Mutating a nanobody against a histidine triad (HIT) protein

The target, a HIT protein: MIRIPDCIFCLIAAGKIPAKKVYEDTNVLAFLDINPLSEGHTLVIPKTHYETISHMPEPELGGIFGIVKKLATKLKDNLRADGINIVQNNFKAAGQDIPHFHVHIIPRKTNDGILRIPLGKKAEGDTLDQTLRKLA

The starting nanobody, numbered sequentially rather than by an antibody scheme: QVQLVETGGGLVQAGGSLRLSCATSGFVSNIQASGWYRQAPGKERELVASIFGSGFIEYADSVKGRFTISRDNAKNTISLEMNSLKPDDTAVYYCNIIYIDGGWRLNWGQGTQVTVSS

Co-folded model of the target and the binder:
């Protein structure tokens, strides 16, 4: 199991830095965020150090999202949340501050003012076709 | 913003000693871990020694018995006493701290060169 000695989440997974655990198995750890956006804001991490979704082996990626599903359901029910965000950021530009793959589970209440996606604009001309060609 | 500054590097003959010091330029509370790392040319940065908030200390196998890490919380410094230096210890040495300030934080120093001549 690969762990990086200066990675904060690797140190938490090794038990060297304390965290409030909500789930743990051989491959996955889930713990409460210490600067939560809302009550029950939870981080779910692989114990092996993978930096982004691109680095995650597909079997482990599937396994971790199975755990995310179970925890999100439990959090919504037990905290009587009105909704749940599941957020996974990749690279610093998208808000990944710790370079260890982690999934946020964020319980929501109606009108709590958290996590708004800005409105987009309707695509014009053939820009969608141009984008699609770049993805071929 | 917390800044770390390493001092005490330099040129030393094999078998000699150096003491590295790492000073913090801002207020830091709730330190979870502090450590020394090194990077030789063309190699990845590697752990040398860590000291955790619990007081637990880890050393890389290559430095056990020769190096000693210590922390002085009143002076906001961590130190690395390096004895019986070998040419293989030649590297840039970096200190870091992991602490809690609204979230987990990790800060690195800019590094200090240690060169051990044969």
């Amino acid at each position: 199991m690969i762990r990086i000695p200066d990675c904060i989440f690797c140190l938490i997974a090794a038990g060297k830095i304390p965290a409030k655990k909500v789930y743990e198995d051989t491959n996955v750890l889930a713990f409460l965020d210490i600067n939560p956006l809302s009550e029950g804001h939870t981080l779910v991490i692989p114990k092996t150090h993978y930096e982004t979704i691109s680095h995650m082996p597909e079997p482990e990626l599937g396994g971790i999202f199975g755990i995310v599903k179970k925890l999100a359901t439990k959090l919504k029910d037990n905290l009587r949340a009105d909704g749940i965000n599941i957020v996974q950021n990749n690279f610093k530009a998208a808000g990944q501050d710790i370079p260890h793959f982690h999934v946020h589970i964020i319980p929501r209440k109606t009108n709590d003012g958290i996590l708004r996606i800005p409105l987009g604009k309707k695509a014009e001309g053939d820009t969608l076709d141009q984008t699609l060609r770049k993805l071929a | 913003q917390v800044q770390l500054v390493e001092t005490g590097g330099g040129l030393v003959q094999a078998g000699g000693s150096l003491r590295l010091s790492c000073a913090t330029s801002g207020f830091v509370s709730n330190i979870q871990a502090s450590g020394w790392y090194r990077q030789a040319p063309g190699k990845e940065r590697e752990l040398v020694a860590s000291i955790f908030g619990s007081g637990f200390i880890e050393y890389a196998d290559s430095v056990k018995g020769r190096f000693t890490i210590s922390r002085d919380n009143a002076k906001n410094t961590i130190s690395l006493e390096m004895n019986s230096l070998k040419p293989d210890d030649t590297a840039v040495y970096y200190c870091n701290i992991i602490y809690i300030d609204g979230g987990w934080r990790l800060n690195w120093g800019q590094g200090t060169q240690v060169t051990v001549s044969s």

Every structure and binding effect described here is computed, not measured.

1. The binder mutation I98L, in CDR3, gives a large predicted loss against the starting design. The original isoleucine rests against the target's helix residue I8 and loop residue I17, whereas the leucine variant cannot be placed reliably on the target. Leucine is just as large and similarly hydrophobic, so the position of the side-chain branch probably matters. The starting design remains the incumbent.

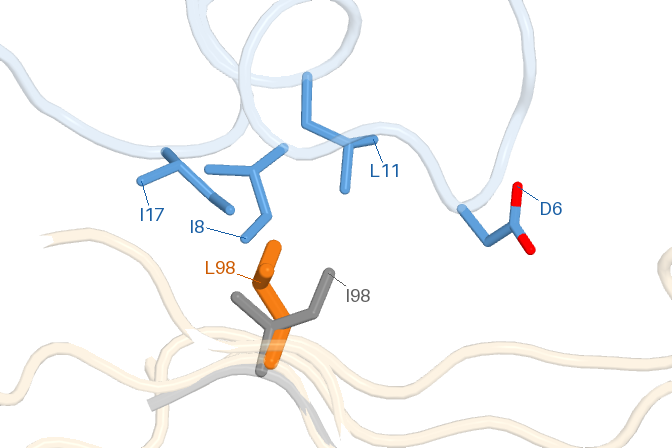
I98L laid onto the earlier design's pose, with the old side chain gray, the new one orange, and target residues D6, I8, L11 and I17 blue. Each close-up shows one of several predicted models, with close polar atoms joined by dashes; a bond that most other predictions lack is treated as absent in the text.

2. L106H, also in CDR3, brings a predicted loss. The leucine only grazes target D6 and I8, yet with histidine the model finds no dependable binding pose. A polar ring may suit this edge of the interface less well than an aliphatic side chain.

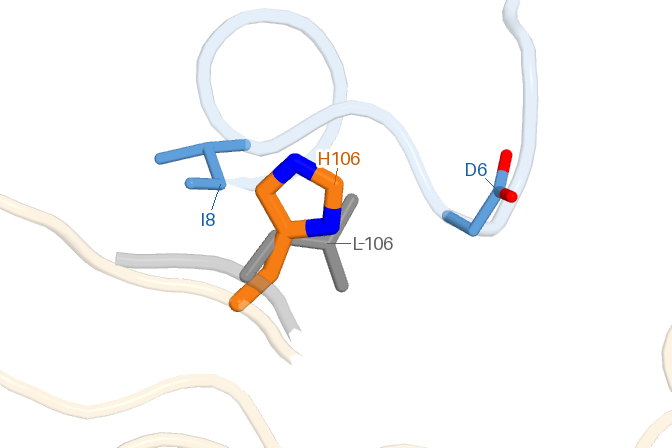
L106H beside target D6 and I8.

3. With L106F, the predicted loss is large. The light contact with target D6 and I8 again gives way to an uncertain pose. Phenylalanine is hydrophobic, so polarity alone cannot explain both results, and the site may simply accommodate rings poorly.

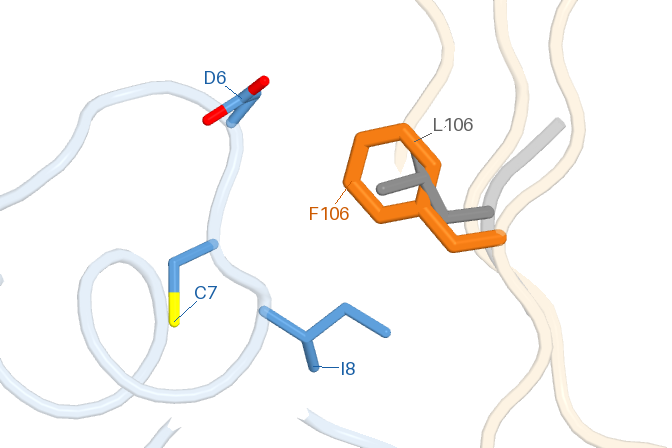
L106F with target D6, C7 and I8.

4. N96S, at the base of CDR3, produces a large predicted loss. The asparagine just brushes target D6, and the candidate with the shorter serine has no reliable placement. So faint a contact does not explain the result, though asparagine might help support the loop.

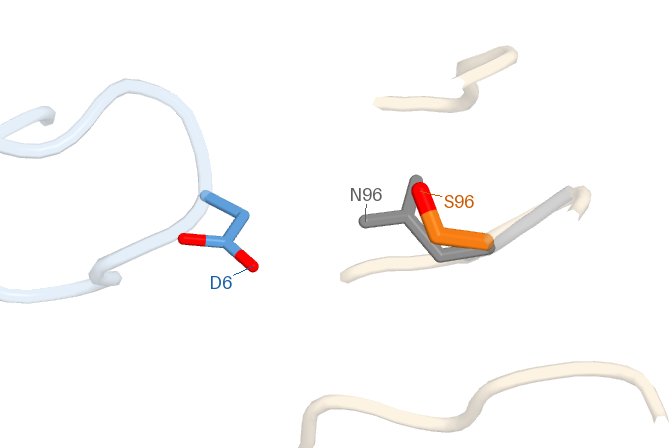
N96S laid onto the earlier design's pose, near target D6.

5. Combining I100V and G103A in CDR3 leads to a large predicted loss. In the incumbent, I100 lies against target I34 while G103 skims target I34 and N35; the candidate's pose is uncertain. Valine shortens a hydrophobic side chain and alanine restricts a flexible backbone, and either or both could be responsible.

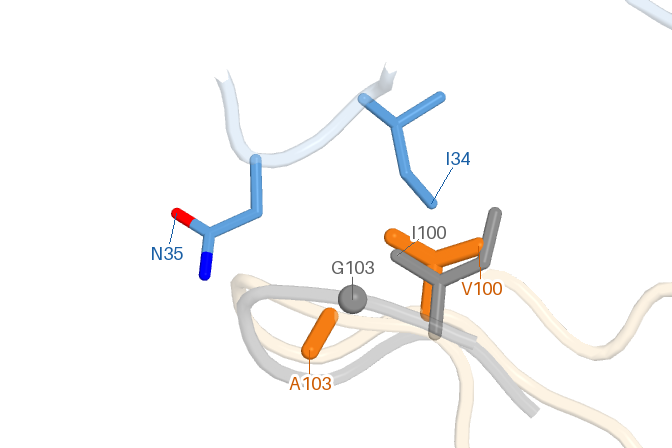
I100V and G103A with target I34 and N35.

6. F56S, in CDR2, yields a predicted gain. Neither residue keeps a steady contact with the target, so the contacts offer no explanation. One possibility is that a small polar side chain suits a position outside the interface better than an aromatic one. This candidate becomes the incumbent, and S56 is carried forward.

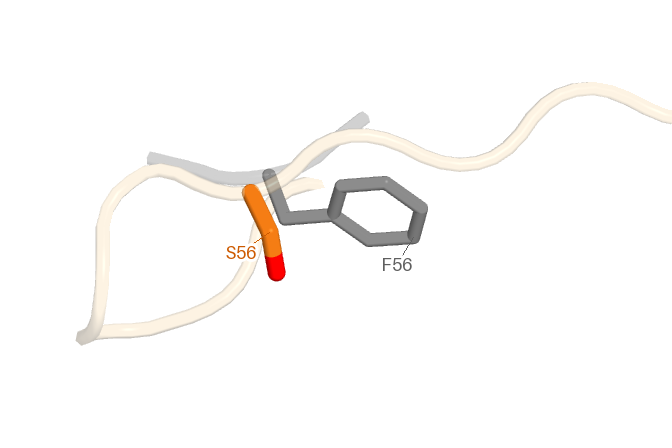
F56S, with no target residue close enough to be drawn.

7. The CDR3 mutation R105M results in a large predicted loss against the new incumbent. Arginine makes only glancing contact with target I8, and methionine leaves the pose unresolved. That contact says little about the cause, although removing a positive charge next to binder W104, which lies against several hydrophobic target residues, may disturb the loop.

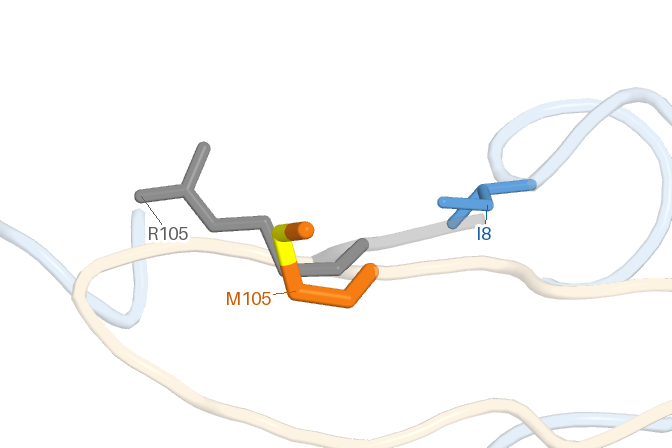
R105M near target I8.

8. For G53K, in CDR2, the outcome is a predicted loss. Neither glycine nor lysine engages the target consistently, which leaves the result unexplained by contacts. The loop may need glycine's backbone freedom or small size.

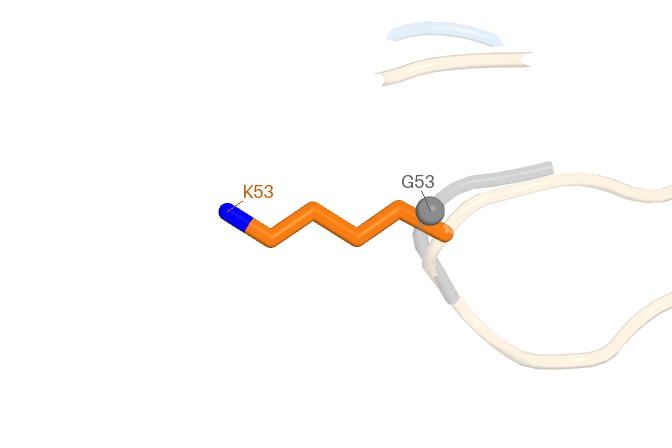
G53K, with no target residue within drawing distance.

9. I100W, in CDR3, causes a large predicted loss. Isoleucine meets target I34 in a simple aliphatic contact, while the tryptophan variant cannot be positioned with confidence. The indole ring is plausibly too bulky for the space beside this target loop.

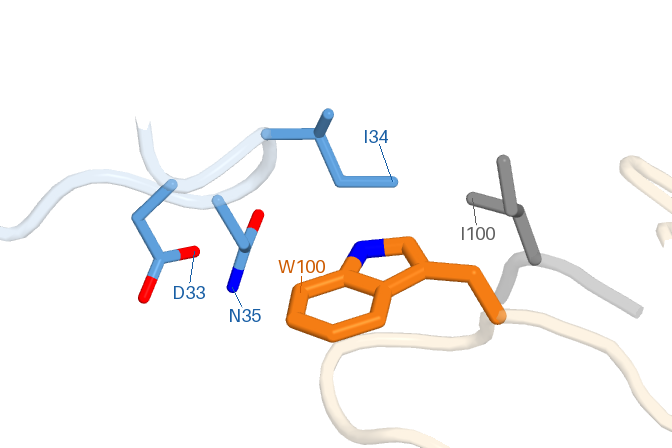
I100W with target D33, I34 and N35.

10. Together, Q32L in CDR1 and G102H in CDR3 give a predicted gain. Binder position 32 still lies against target I17, now with a nonpolar side chain that may match isoleucine better than glutamine does. At binder position 102, a backbone hydrogen bond to target N35 gives way to a faint touch, while binder W104 picks up contacts with target D33 and L43. Neither mutation is tested alone, so the credit cannot be divided. Both join S56 in the new incumbent.

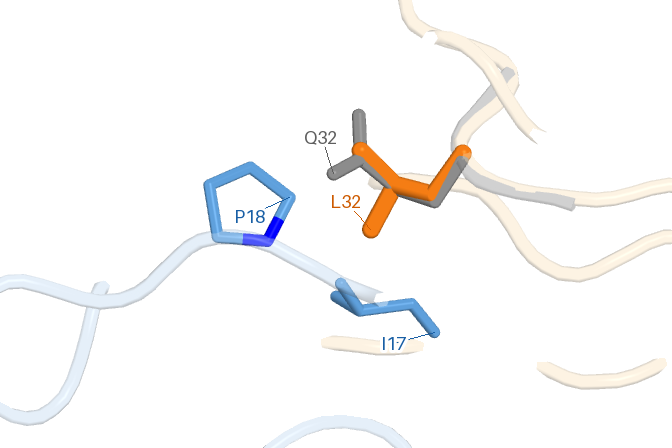
Q32L beside target I17 and P18.

11. The CDR3 pair I100L and L106A shows a large predicted loss. L100 keeps the contact with target I34, and A106 still grazes target I8 but no longer reaches D6. Altered branching at 100 or lost bulk at 106 could worsen the fit, but this candidate does not separate the two.

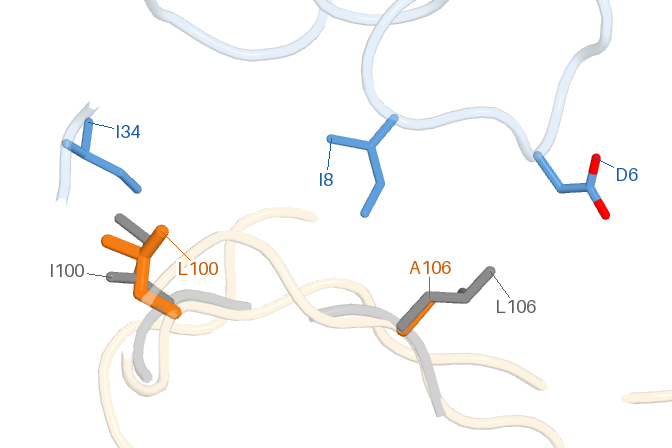
I100L and L106A with target D6, I8 and I34.

12. I98V, in CDR3, registers a large predicted loss. Valine retains isoleucine's partners, target I8 and I17, and binder L106 even settles more closely against I8. The contacts alone therefore do not account for the result. Valine is one carbon smaller and may touch the same residues while filling the space less completely.

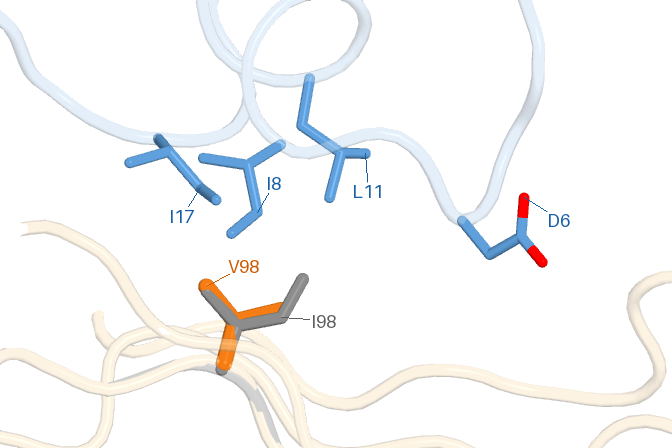
I98V with target D6, I8, L11 and I17.

13. I98L, now made in the incumbent carrying L32, S56 and H102, again gives a large predicted loss. Isoleucine's fit against target I8 and I17 is once more replaced by an unreliable pose. Leucine preserves size and valine preserves branching near the backbone, so the results suggest that this site needs both.

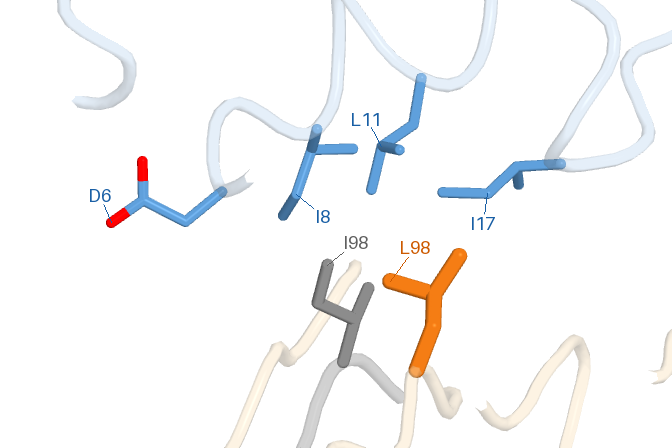
I98L among target D6, I8, L11 and I17.

14. Making E58L in CDR2 incurs a large predicted loss. The glutamate both lies against target K16 and forms a salt bridge with it; with leucine, no dependable pose emerges. Leucine could meet the lysine's hydrocarbon stem but cannot pair with its charge, which points to the salt bridge as the important feature.

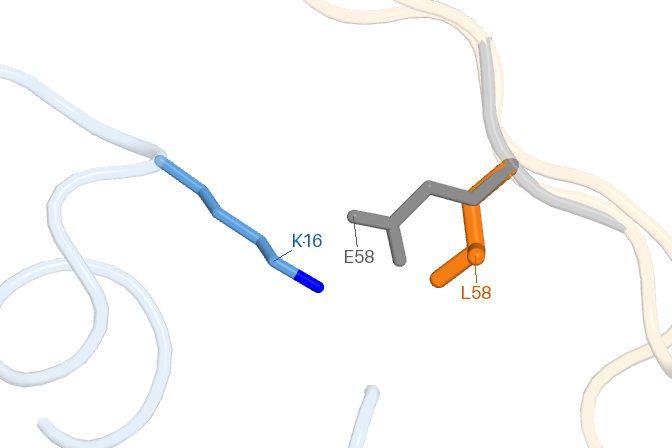
E58L laid onto the earlier design's pose, beside target K16.

15. S54D, in CDR2, earns a predicted gain. Neither serine nor aspartate holds a consistent target contact, and binder E58 loses its close packing with target K16 while keeping the salt bridge. These changes do not explain the gain, though extra negative charge on the loop that meets K16 might help at a distance. D54 is kept in the new incumbent.

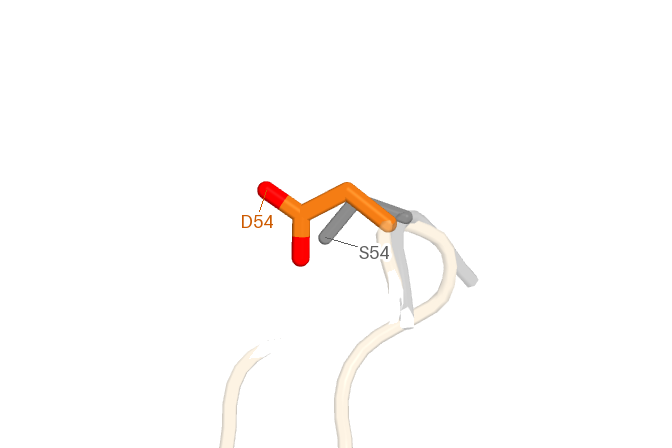
S54D, with no target residue near enough to be shown.

16. The CDR1 mutation L32R comes out as a large predicted loss. Leucine sits against target I17, whereas the arginine variant has no trustworthy placement. Both glutamine and leucine can make this contact, so arginine's charge or length is the likely difficulty beside a hydrophobic partner. The incumbent stands.

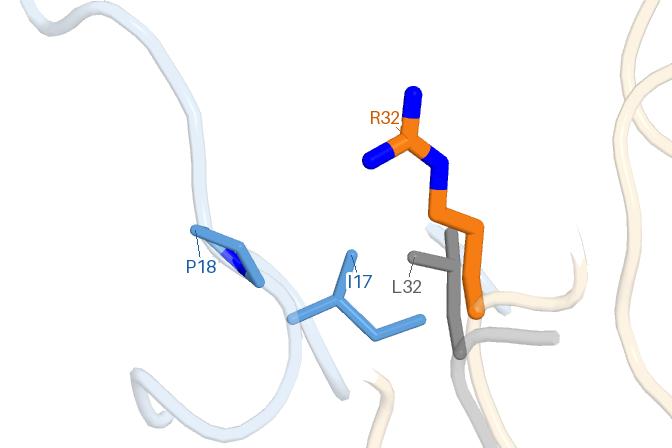
L32R with target I17 and P18.

The best design overall is candidate 15, which carries Q32L, S54D, F56S and G102H. It represents a large predicted gain over the start, and its interface is modelled with confidence.

Its sequence is: QVQLVETGGGLVQAGGSLRLSCATSGFVSNILASGWYRQAPGKERELVASIFGDGSIEYADSVKGRFTISRDNAKNTISLEMNSLKPDDTAVYYCNIIYIDHGWRLNWGQGTQVTVSS

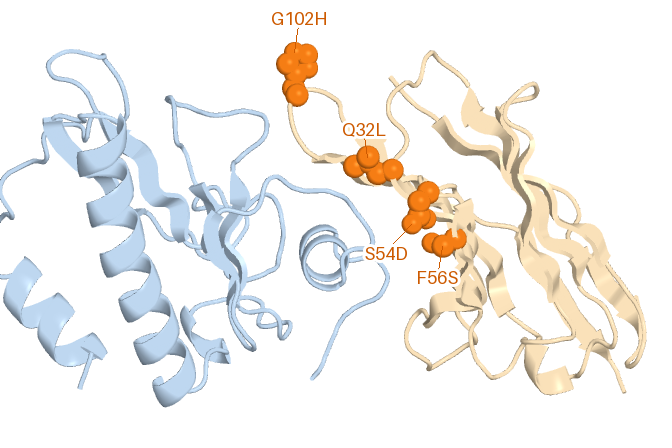
The whole final complex, with the target pale blue, the binder pale orange, and the side chains that differ from the start as orange spheres.

Against this target, the predictions favor a closely fitted hydrophobic surface built around CDR3. Binder W104 lies against target I8, F9 and I12 in a helix, F31 and L43 in strands, and I34 and I98 in loops. Binder F52 meets target L11 and K16. From the framework, Y37, L47 and W108 together cover target P5 and D6, with Y37 hydrogen bonding to the P5 backbone. None of these binder residues is mutated, so the case for keeping them rests on their modelled contacts.

Among the binder positions tested, the predictions favor isoleucine at 98 against target I8 and I17, isoleucine at 100 against target I34, and glutamate at 58 to pair with target K16. They also favor an uncharged side chain at 32 against target I17, with leucine preferred when accompanied by H102. Away from direct contact, they favor the small polar S56 and the acidic D54 in CDR2, with glycine retained at 53.

The binder changes to avoid, by these predictions, are leucine or valine at 98, tryptophan at 100, rings at 106, arginine at 32 and removal of the charge at 58. N96 and R105 are also best kept: each only brushes the target, yet the replacement tried at each brings a large predicted loss.